# A helical minibinder against a LuxR-family regulator from Pedobacter

The target, a two-component transcriptional regulator of the LuxR family from Pedobacter: MIHLAIADDQKLFRQALCLLLKHEREFCLDIQAENGPQLLQLLENAKTLPHVVLIDMDMPEMSSIELNQQLQQYFPSIKVIMLSLDSSPSLVSRMIELGASAYLLKNCDTEELISAINSVYHTGFYANHQTMQAVQYTAILKAARQKSLSEITLSITKREMQILEMICCELSTAEIAEKLYLSARTVEGHRKNLLLKTNSHNTAGLVLFAVKAGLFDLKL

The starting design, a minibinder of 68 residues: SYAERYARLSPEQQEKMDELERIQAVLQANLGDPEVRERFQDFVDENPEIFDLHLEMEEEEDELRLRR

Computed backbone of the complex, before any changes:
């Protein structure tokens, strides 16, 4: 017997899922919620926790990310299946990385939903062709981003790298100028070149670039 | 949104963004094809600023979707 919960703000869809799931002898739908806070309250008061929860991506009140974080923190035994109208590869990949056991489109076949619930319960994971493509596509983009960051890094001069390092260590323009025996105007010129080369709009963008590129290690 | 941010791009940036989007669509449909992957990588290598901008815009769009 697989114990289920559902959180979805669309009443007709929730009722349709309830009817569909009740036809399965192996499933028991114990909890129905209209939003994240209601789901969490019902889980806190539950005598027996569900094994799997179906969560709509687009609920009001609480984001799916926030809800998943709360489930991971307070109910780590519950496996999460995301349901969505949107198949954006970045969203699919992100939800899997954040701990979802599966990501399904709301227009999936009944048979796929049943298979996903069974797989998640028995193995902890379900991936269809779309999920596998999303993960693979996102991996290709991440690799290209890392290569692009490396190419920009090679274009940064030795002097610019010194200044970038000092910026990441929270030194002011005046402090950098003093340490390198440069004028403040010269330091600002190098800062402008760094902004252009890294496609950054401000100092925070430069620090983010350095961290992403592995040039500076944020400790603590 | 993506559309609002795209509208504020220069015509040159829009043209490059349109080309990137076409290359990505082909990539997404042909993940196993080495020539398609190479075309994508060549574009990114030639236009790293456009690729980085596209990623920022996608991240903003994803955040908007998650808040709705």
């Amino acid at each position: 017997m697989i114990h289920l919960a559902i959180a979805d703000d669309q009443k007709l869809f929730r009722q349709a899922l309830c009817l569909l799931l009740k036809h399965e002898r192996e499933f028991c739908l114990d909890i129905q919620a209209e939003n994240g806070p209601q789901l969490l309250q019902l889980l806190e008061n539950a005598k027996t926790l569900p094994h799997v929860v179906l969560i709509d991506m687009d609920m009001p009140e609480m984001s799916s990310i926030e809800l998943n974080q709360q489930l991971q923190q307070y109910f780590p035994s519950i496996k999460v299946i995301m349901l969505s109208l949107d198949s954006s590869p970045s969203l699919v990949s992100r939800m899997i990385e954040l701990g979802a056991s599966a990501y399904l489109l709301k227009n999936c076949d009944t048979e796929e939903l049943i298979s996903a619930i069974n797989s998640v319960y028995h193995t902890g994971f379900y991936a269809n062709h779309q999920t596998m493509q999303a993960v693979q596509y996102t991996a290709i983009l991440k690799a290209a981003r890392q290569k692009s960051l490396s190419e920009i890094t090679l274009s940064i001069t030795k002097r610019e790298m010194q200044i970038l390092e000092m910026i990441c260590c929270e030194l002011s323009t005046a402090e950098i100028a003093e340490k390198l025996y440069l004028s403040a105007r010269t330091v600002e010129g190098h800062r402008k070149n760094l902004l252009l080369k890294t496609n950054s709009h401000n100092t925070a963008g430069l620090v983010l670039f350095a961290v992403k590129a592995g040039l500076f290690d944020l400790k603590l | 949104s993506y559309a609002e941010r795209y509208a504020r791009l220069s015509p040159e940036q829009q043209e490059k963004m349109d080309e990137l989007e076409r290359i990505q669509a082909v990539l997404q449909a042909n993940l196993g094809d080495p020539e398609v992957r190479e075309r994508f990588q060549d574009f990114v290598d030639e236009n790293p600023e456009i690729f980085d901008l596209h990623l920022e815009m996608e991240e903003e769009e994803d955040e908007l979707r998650l808040r709705r």

The site had two parts. One was a target helix presenting Tyr137, Ile140, Leu141 and Ala144, a largely nonpolar ridge with Gln133 and Gln136 at one end and Arg145 and Lys147 at the other. The binder's second, third and fourth helices gathered around it. The fourth helix then ran on to a neighbouring target patch, where Ile65 and Leu91 lay beside the polar Asp86, Ser88 and Ser90.

All structures and binding effects described here were predicted by computation, and none was measured. Each variant was made from the best design so far, called the parent, and compared with it.

## The ridge and its flanks

The first variant had histidine in place of Arg37, a residue of the binder's third helix that rested on the target's Ile140. It was predicted to bind about as well as the parent and was not kept. Histidine still reached Ile140, although the binder's Leu27 lost touch with that residue and its Val44 left the target's Ala144. The contact apparently did not depend on arginine's charge.

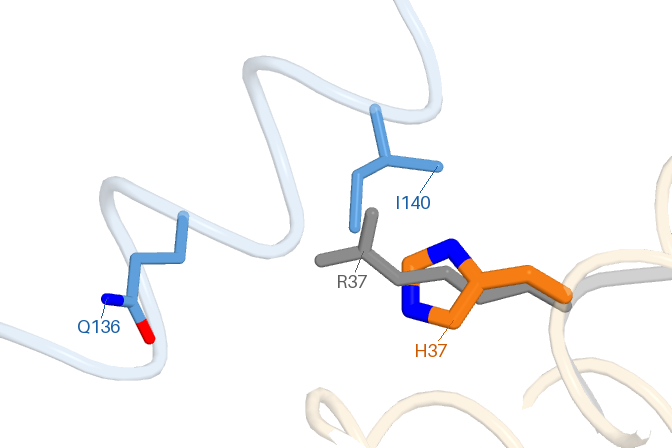
Histidine in place of binder Arg37 near target Gln136 and Ile140, with the old side chain in gray, the new one in orange and target residues in blue. In every panel, a dashed line is a polar contact in that particular model; the text counts only contacts that most of the models share.

Isoleucine in place of Gln41 came together with valine in place of Arg65. Gln41, in the third helix, had touched the target's Ala144 and Lys147. Arg65, in the fourth, had formed a salt bridge with the target's Asp86 and a hydrogen bond to its Ser88. The pair was expected to hurt binding severely. No reliable placement of the binder emerged. Valine can make neither of arginine's polar interactions, a plausible cause, but the two mutations were not separated.

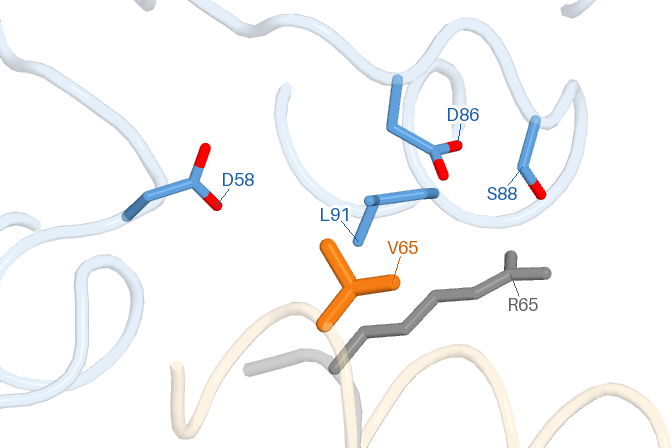
Valine in place of binder Arg65, with target Asp58, Asp86, Ser88 and Leu91.

Leucine in place of Phe51 removed a fourth-helix ring that lay across the target's Leu141, Ala144 and Arg145. The variant matched the parent in silico, and phenylalanine stayed. Leucine touched only Arg145, while new hydrogen bonds joined binder Gln28 to target Gln133 and binder Asp62 to target Ser88. These may have offset the lost packing.

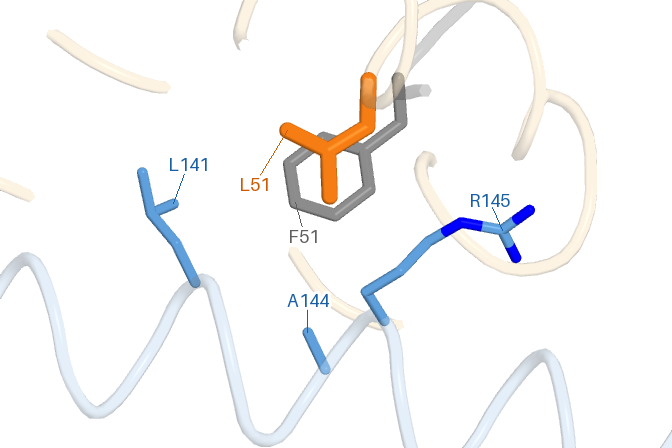
Leucine in place of binder Phe51, beside target Leu141, Ala144 and Arg145.

The next variant combined isoleucine in place of Leu27 with tyrosine in place of Phe40. From the second helix, Leu27 had met the target's Tyr137 and Ile140; from the third, Phe40 had covered its Ile140, Leu141 and Ala144. This variant was predicted to bind far worse, and its position on the target was uncertain. Burying a hydroxyl against a nonpolar ridge can be costly, and moving a branch closer to the backbone can disturb packing. Either or both could have been responsible.

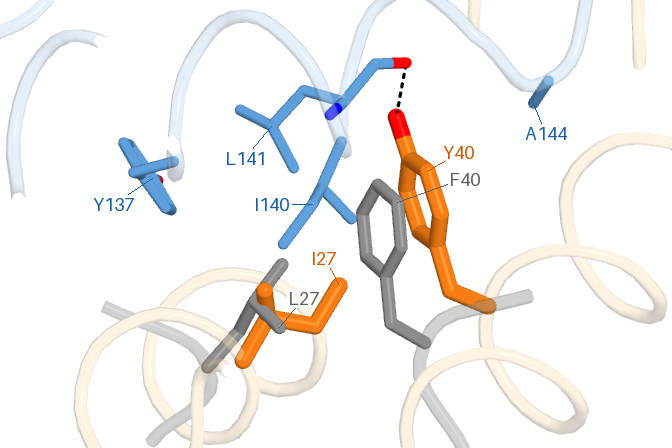
Tyrosine in place of binder Phe40 and isoleucine in place of Leu27, with target Tyr137, Ile140, Leu141 and Ala144.

## The patch around the target's Leu91

Near the end of the binder's fourth helix, glutamine was put in place of Leu66, which had nestled against the target's Ile65 and Leu91. The mutation was predicted to diminish binding sharply. The complex could no longer be modelled with confidence. Because glutamine is close to leucine in size but polar, this spot probably needed a hydrophobic side chain.

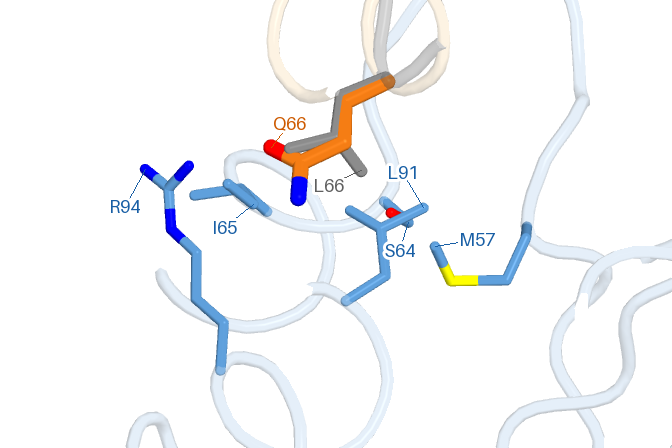
Glutamine in place of binder Leu66, overlaid on the parent's pose near target Met57, Ile65, Leu91 and Arg94.

One turn earlier, glutamine in place of Asp62 changed a residue that hydrogen-bonded to the target's Ser90 and touched its Leu91. This variant underperformed in silico. Glutamine kept the Leu91 contact, but the hydrogen bond disappeared and the binder shifted. The longer amide seemed to give up a polar interaction without offering anything in return.

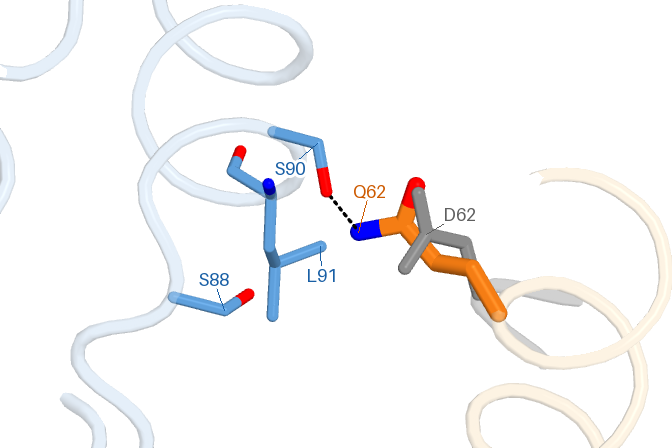
Glutamine in place of binder Asp62, with target Ser88, Ser90 and Leu91.

Phenylalanine in place of Leu55 was paired with valine in place of Leu66, both in the fourth helix. Leu55 had no lasting contact with the target, whereas Leu66 sat on its Ile65 and Leu91. Together they were expected to hurt binding greatly, and no dependable pose was found. Valine may have been too short to fill the patch, though the added bulk at position 55 could also have contributed.

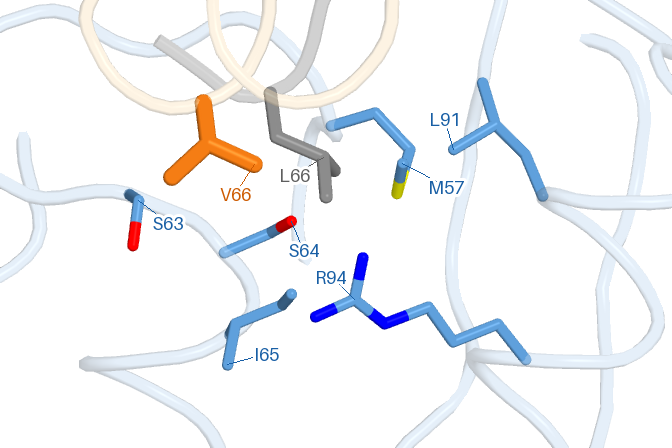
Valine in place of binder Leu66, overlaid on the parent's pose near target Met57, Ile65, Leu91 and Arg94.

## Around the target's Tyr137 and Ser90

In the binder's second helix, leucine was tried in place of Gln24, which had only grazed the target's Tyr137 and Leu141. The mutation was predicted to boost binding, and this variant became the parent. Leucine settled against Tyr137. A hydrocarbon side chain probably suited the aromatic surface better than an amide, which must give up favourable contacts with water to pack there.

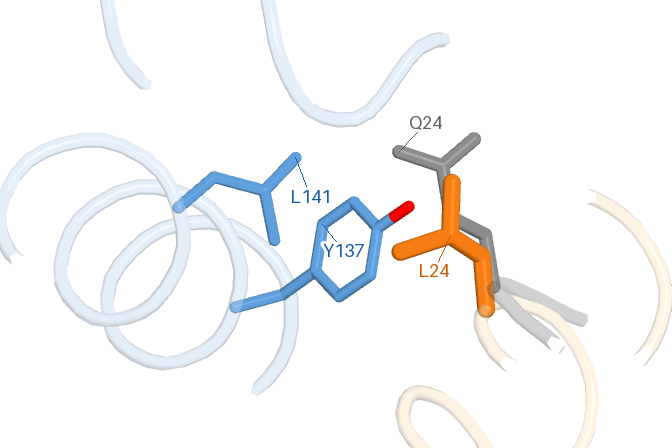
Leucine in place of binder Gln24, beside target Tyr137 and Leu141.

Histidine in place of Leu55 was then combined with lysine in place of Asp62. In the new parent, Leu55 leaned on the target's Arg145, and Asp62 still engaged its Ser90 and Leu91. The variant underperformed by a wide margin in silico, leaving no trustworthy structure to inspect. Lysine may have been repelled by the target's nearby Arg94, but its effect could not be distinguished from that of the histidine.

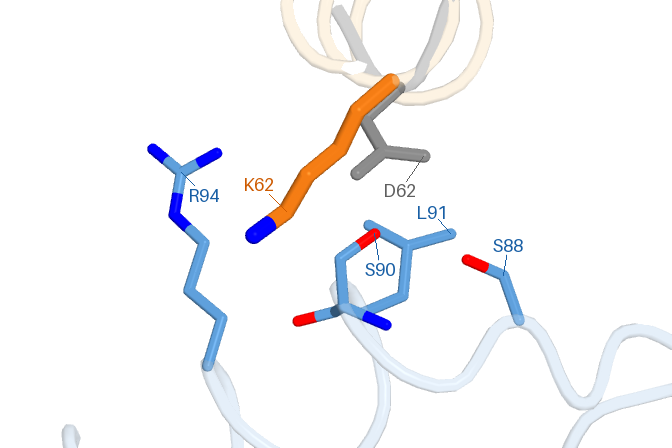
Lysine in place of binder Asp62, overlaid on the parent's pose with target Ser88, Ser90, Leu91 and Arg94.

Proline in place of Leu31 altered the loop between the binder's second and third helices, where leucine had touched the target's Gln133, Gln136 and Tyr137. Predicted binding was essentially unchanged, so the parent stood. Proline held both glutamines and let go of Tyr137. Meanwhile binder Gln28 reached target Pro89, and binder Ala29 made a backbone hydrogen bond with target Gln133, perhaps making up the difference.

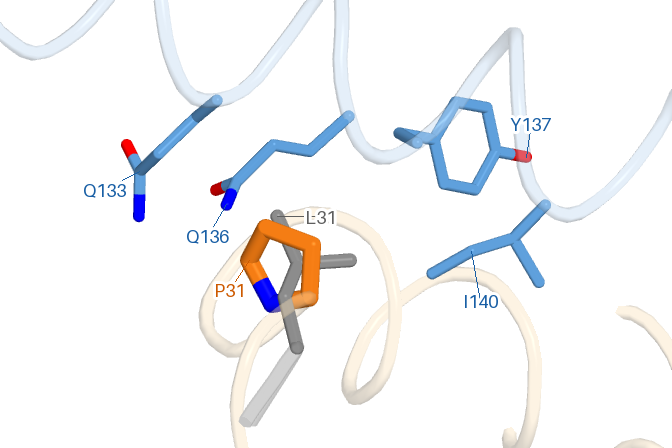
Proline in place of binder Leu31, with target Gln133, Gln136, Tyr137 and Ile140.

Another variant carried asparagine in place of Leu24 and glutamine in place of Leu31. Both leucines had lain against the target's Tyr137, and Leu31 also against its Gln133 and Gln136. The combination was predicted to bind much worse. Asn24 merely brushed the ridge, while Gln31 hydrogen-bonded to the target's backbone at Gln133 and Tyr137 and touched its Gln136, Tyr137 and Ile140.

Farther away, binder Gln41 gained a hold on target Ala144, but binder Leu55 left target Arg145, and salt bridges from binder Asp45 and Glu59 to target Lys147 and Arg145 were lost. The new hydrogen bonds apparently could not compensate for these losses and the removal of both leucines, although neither mutation was tested alone.

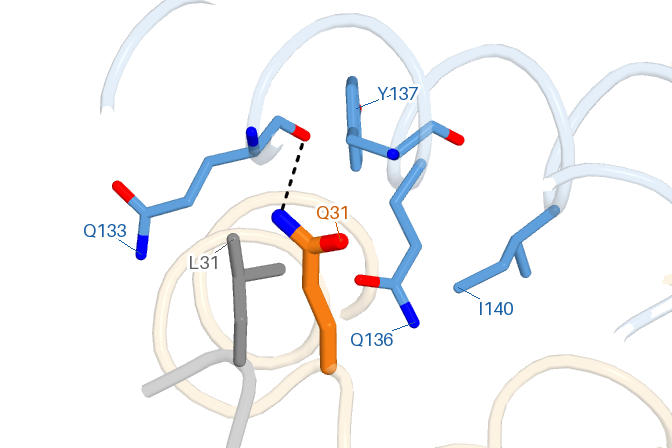
Glutamine in place of binder Leu31, with target Gln133, Gln136, Tyr137 and Ile140.

Glutamate in place of Asp62 lengthened the acid that met the target's Ser90 and Leu91. It was expected neither to help nor to hurt, and was not adopted. Glutamate preserved those contacts, adding a hydrogen bond to the backbone of Leu91 and a salt bridge with the target's Arg94. The cost of ordering and partly desolvating a flexible, charged side chain may have cancelled the gain.

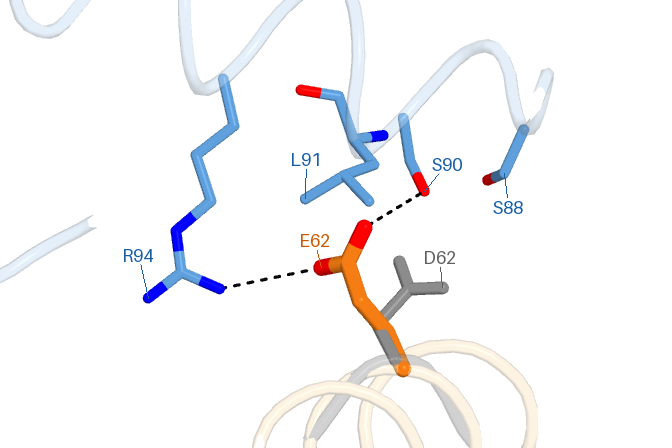
Glutamate in place of binder Asp62, with target Ser88, Ser90, Leu91 and Arg94.

Alanine in place of Glu12 accompanied valine in place of Asp62. Glu12, in the second helix, had no consistent partner on the target, while Asp62 contacted the target's Ser90 and Leu91. This variant outperformed the parent in silico, and both mutations were carried forward.

Valine fitted against the target's Ser90, Leu91 and Arg94, and the binder's Glu58 took over hydrogen bonding to Ser90. Binder Leu55 also reached target Leu141, while binder Arg68 left target Asp58. Compact nonpolar packing, with a neighbour satisfying the serine, was a likely explanation. Ala12 made no steady contact, but it could have helped by stabilising its helix, so the credit belonged to the pair.

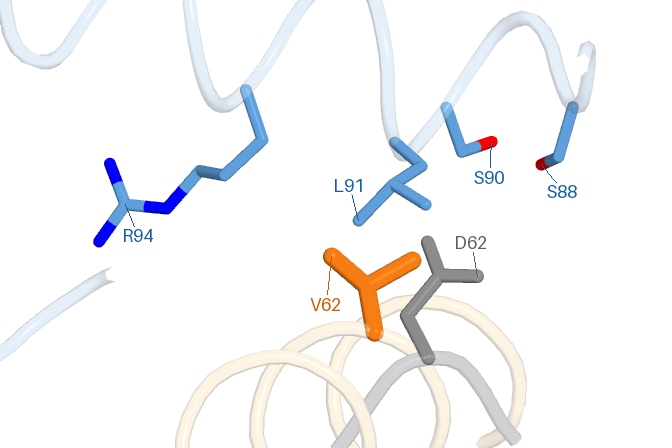
Valine in place of binder Asp62, with target Ser88, Ser90, Leu91 and Arg94.

## The ridge from the target's Tyr137 to Arg145

Tyrosine in place of Leu27 enlarged a second-helix residue that, in this parent, rested on the target's Tyr137. The mutation was predicted to diminish binding. The new ring lay on the target's Ile140 instead, and the binder's Arg37 and Phe40 both lost that contact. Tyrosine seemed to crowd out its neighbours, a cost that a new backbone hydrogen bond between binder Asp52 and target Arg145 did not appear to repay.

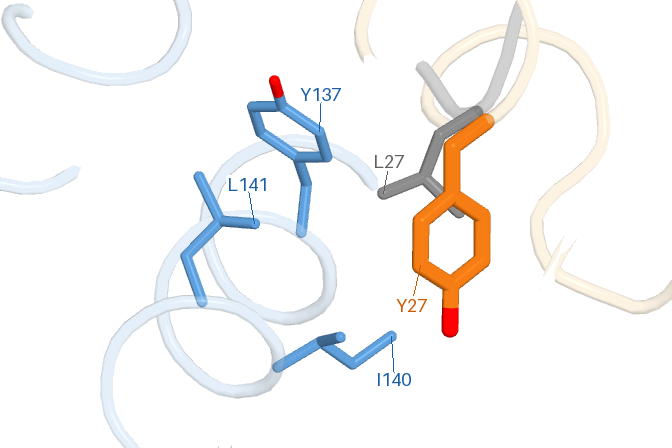
Tyrosine in place of binder Leu27, beside target Tyr137, Ile140 and Leu141.

Leucine in place of Phe51 returned alongside methionine in place of Leu55. Both original residues had touched the target's Leu141 and Arg145, and Phe51 also its Ala144. The variant was predicted to bind about as well as the parent, which was retained. Leu51 kept the target's Ala144 and Arg145, while Met55 stretched across its Leu141, Lys142 and Arg145. Between them they covered much the same surface, which probably explained the tolerance.

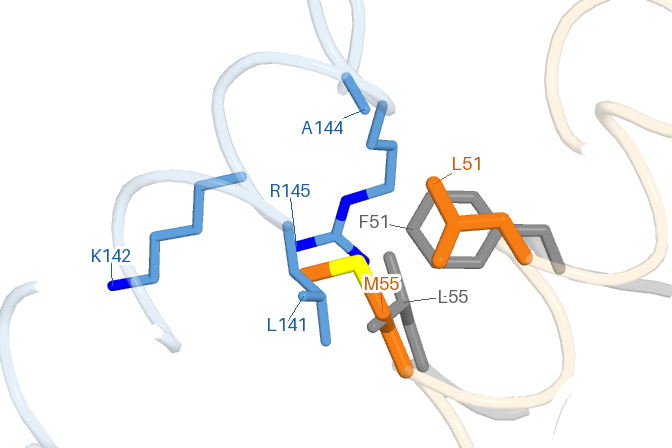
Leucine in place of binder Phe51 and methionine in place of Leu55, with target Leu141, Lys142, Ala144 and Arg145.

Methionine was also tried alone in place of Leu55, the neighbour of the target's Leu141 and Arg145. It performed on a par with the parent in silico and was not kept. Methionine made the same contacts, suggesting that either nonpolar side chain could lie along the leucine and the aliphatic stem of the arginine.

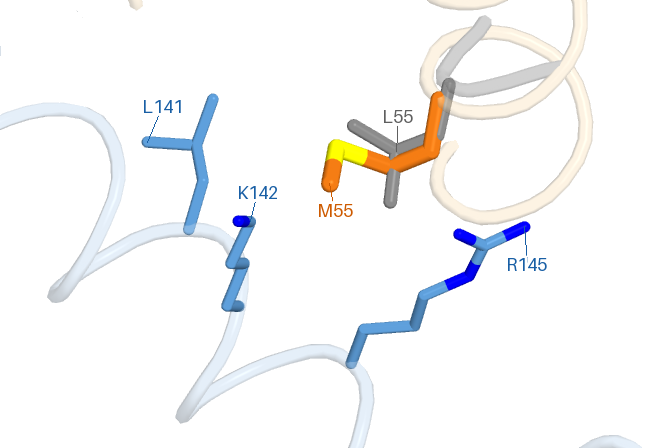
Methionine in place of binder Leu55, with target Leu141, Lys142 and Arg145.

## The interface as a whole

The best design carried alanine in place of Glu12, leucine in place of Gln24 and valine in place of Asp62. It was predicted to bind far better than the starting design, with a confidently modelled interface.

Its sequence: SYAERYARLSPAQQEKMDELERILAVLQANLGDPEVRERFQDFVDENPEIFDLHLEMEEEEVELRLRR

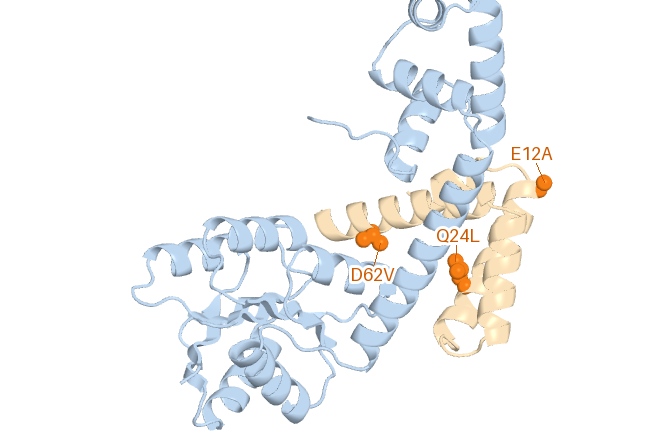
The whole final complex, with the target in pale blue, the binder in pale orange and the side chains that differ from the start as orange spheres.

The predictions favoured a binder that covered both parts of the site with well-fitted nonpolar side chains. On the ridge, these were the binder's Leu24, Leu27, Leu31, Phe40, Phe51 and Leu55, with room for proline at 31, leucine at 51 and methionine at 55. On the patch, they were the binder's Leu66 and Val62, the latter tested only together with Ala12. Polar contacts surrounded this core in the final model. Binder Asp45, Asp52, Glu56, Glu59 and Glu63 paired with the target's lysines and arginines, binder Glu58 bonded to target Ser90, and binder Arg65 bridged target Asp58 and Asp86.

The clearest things to avoid, according to the predictions, were glutamine at binder position 66 or 62 and tyrosine at 27. Paired mutations cast less certain doubt on polar residues at 24 and 31, isoleucine at 27 or 41, tyrosine at 40, rings at 55, lysine at 62, and valine at 65 or 66. Extra hydrogen bonds alone did not improve predicted binding, which rose when closer nonpolar packing was added within the polar rim.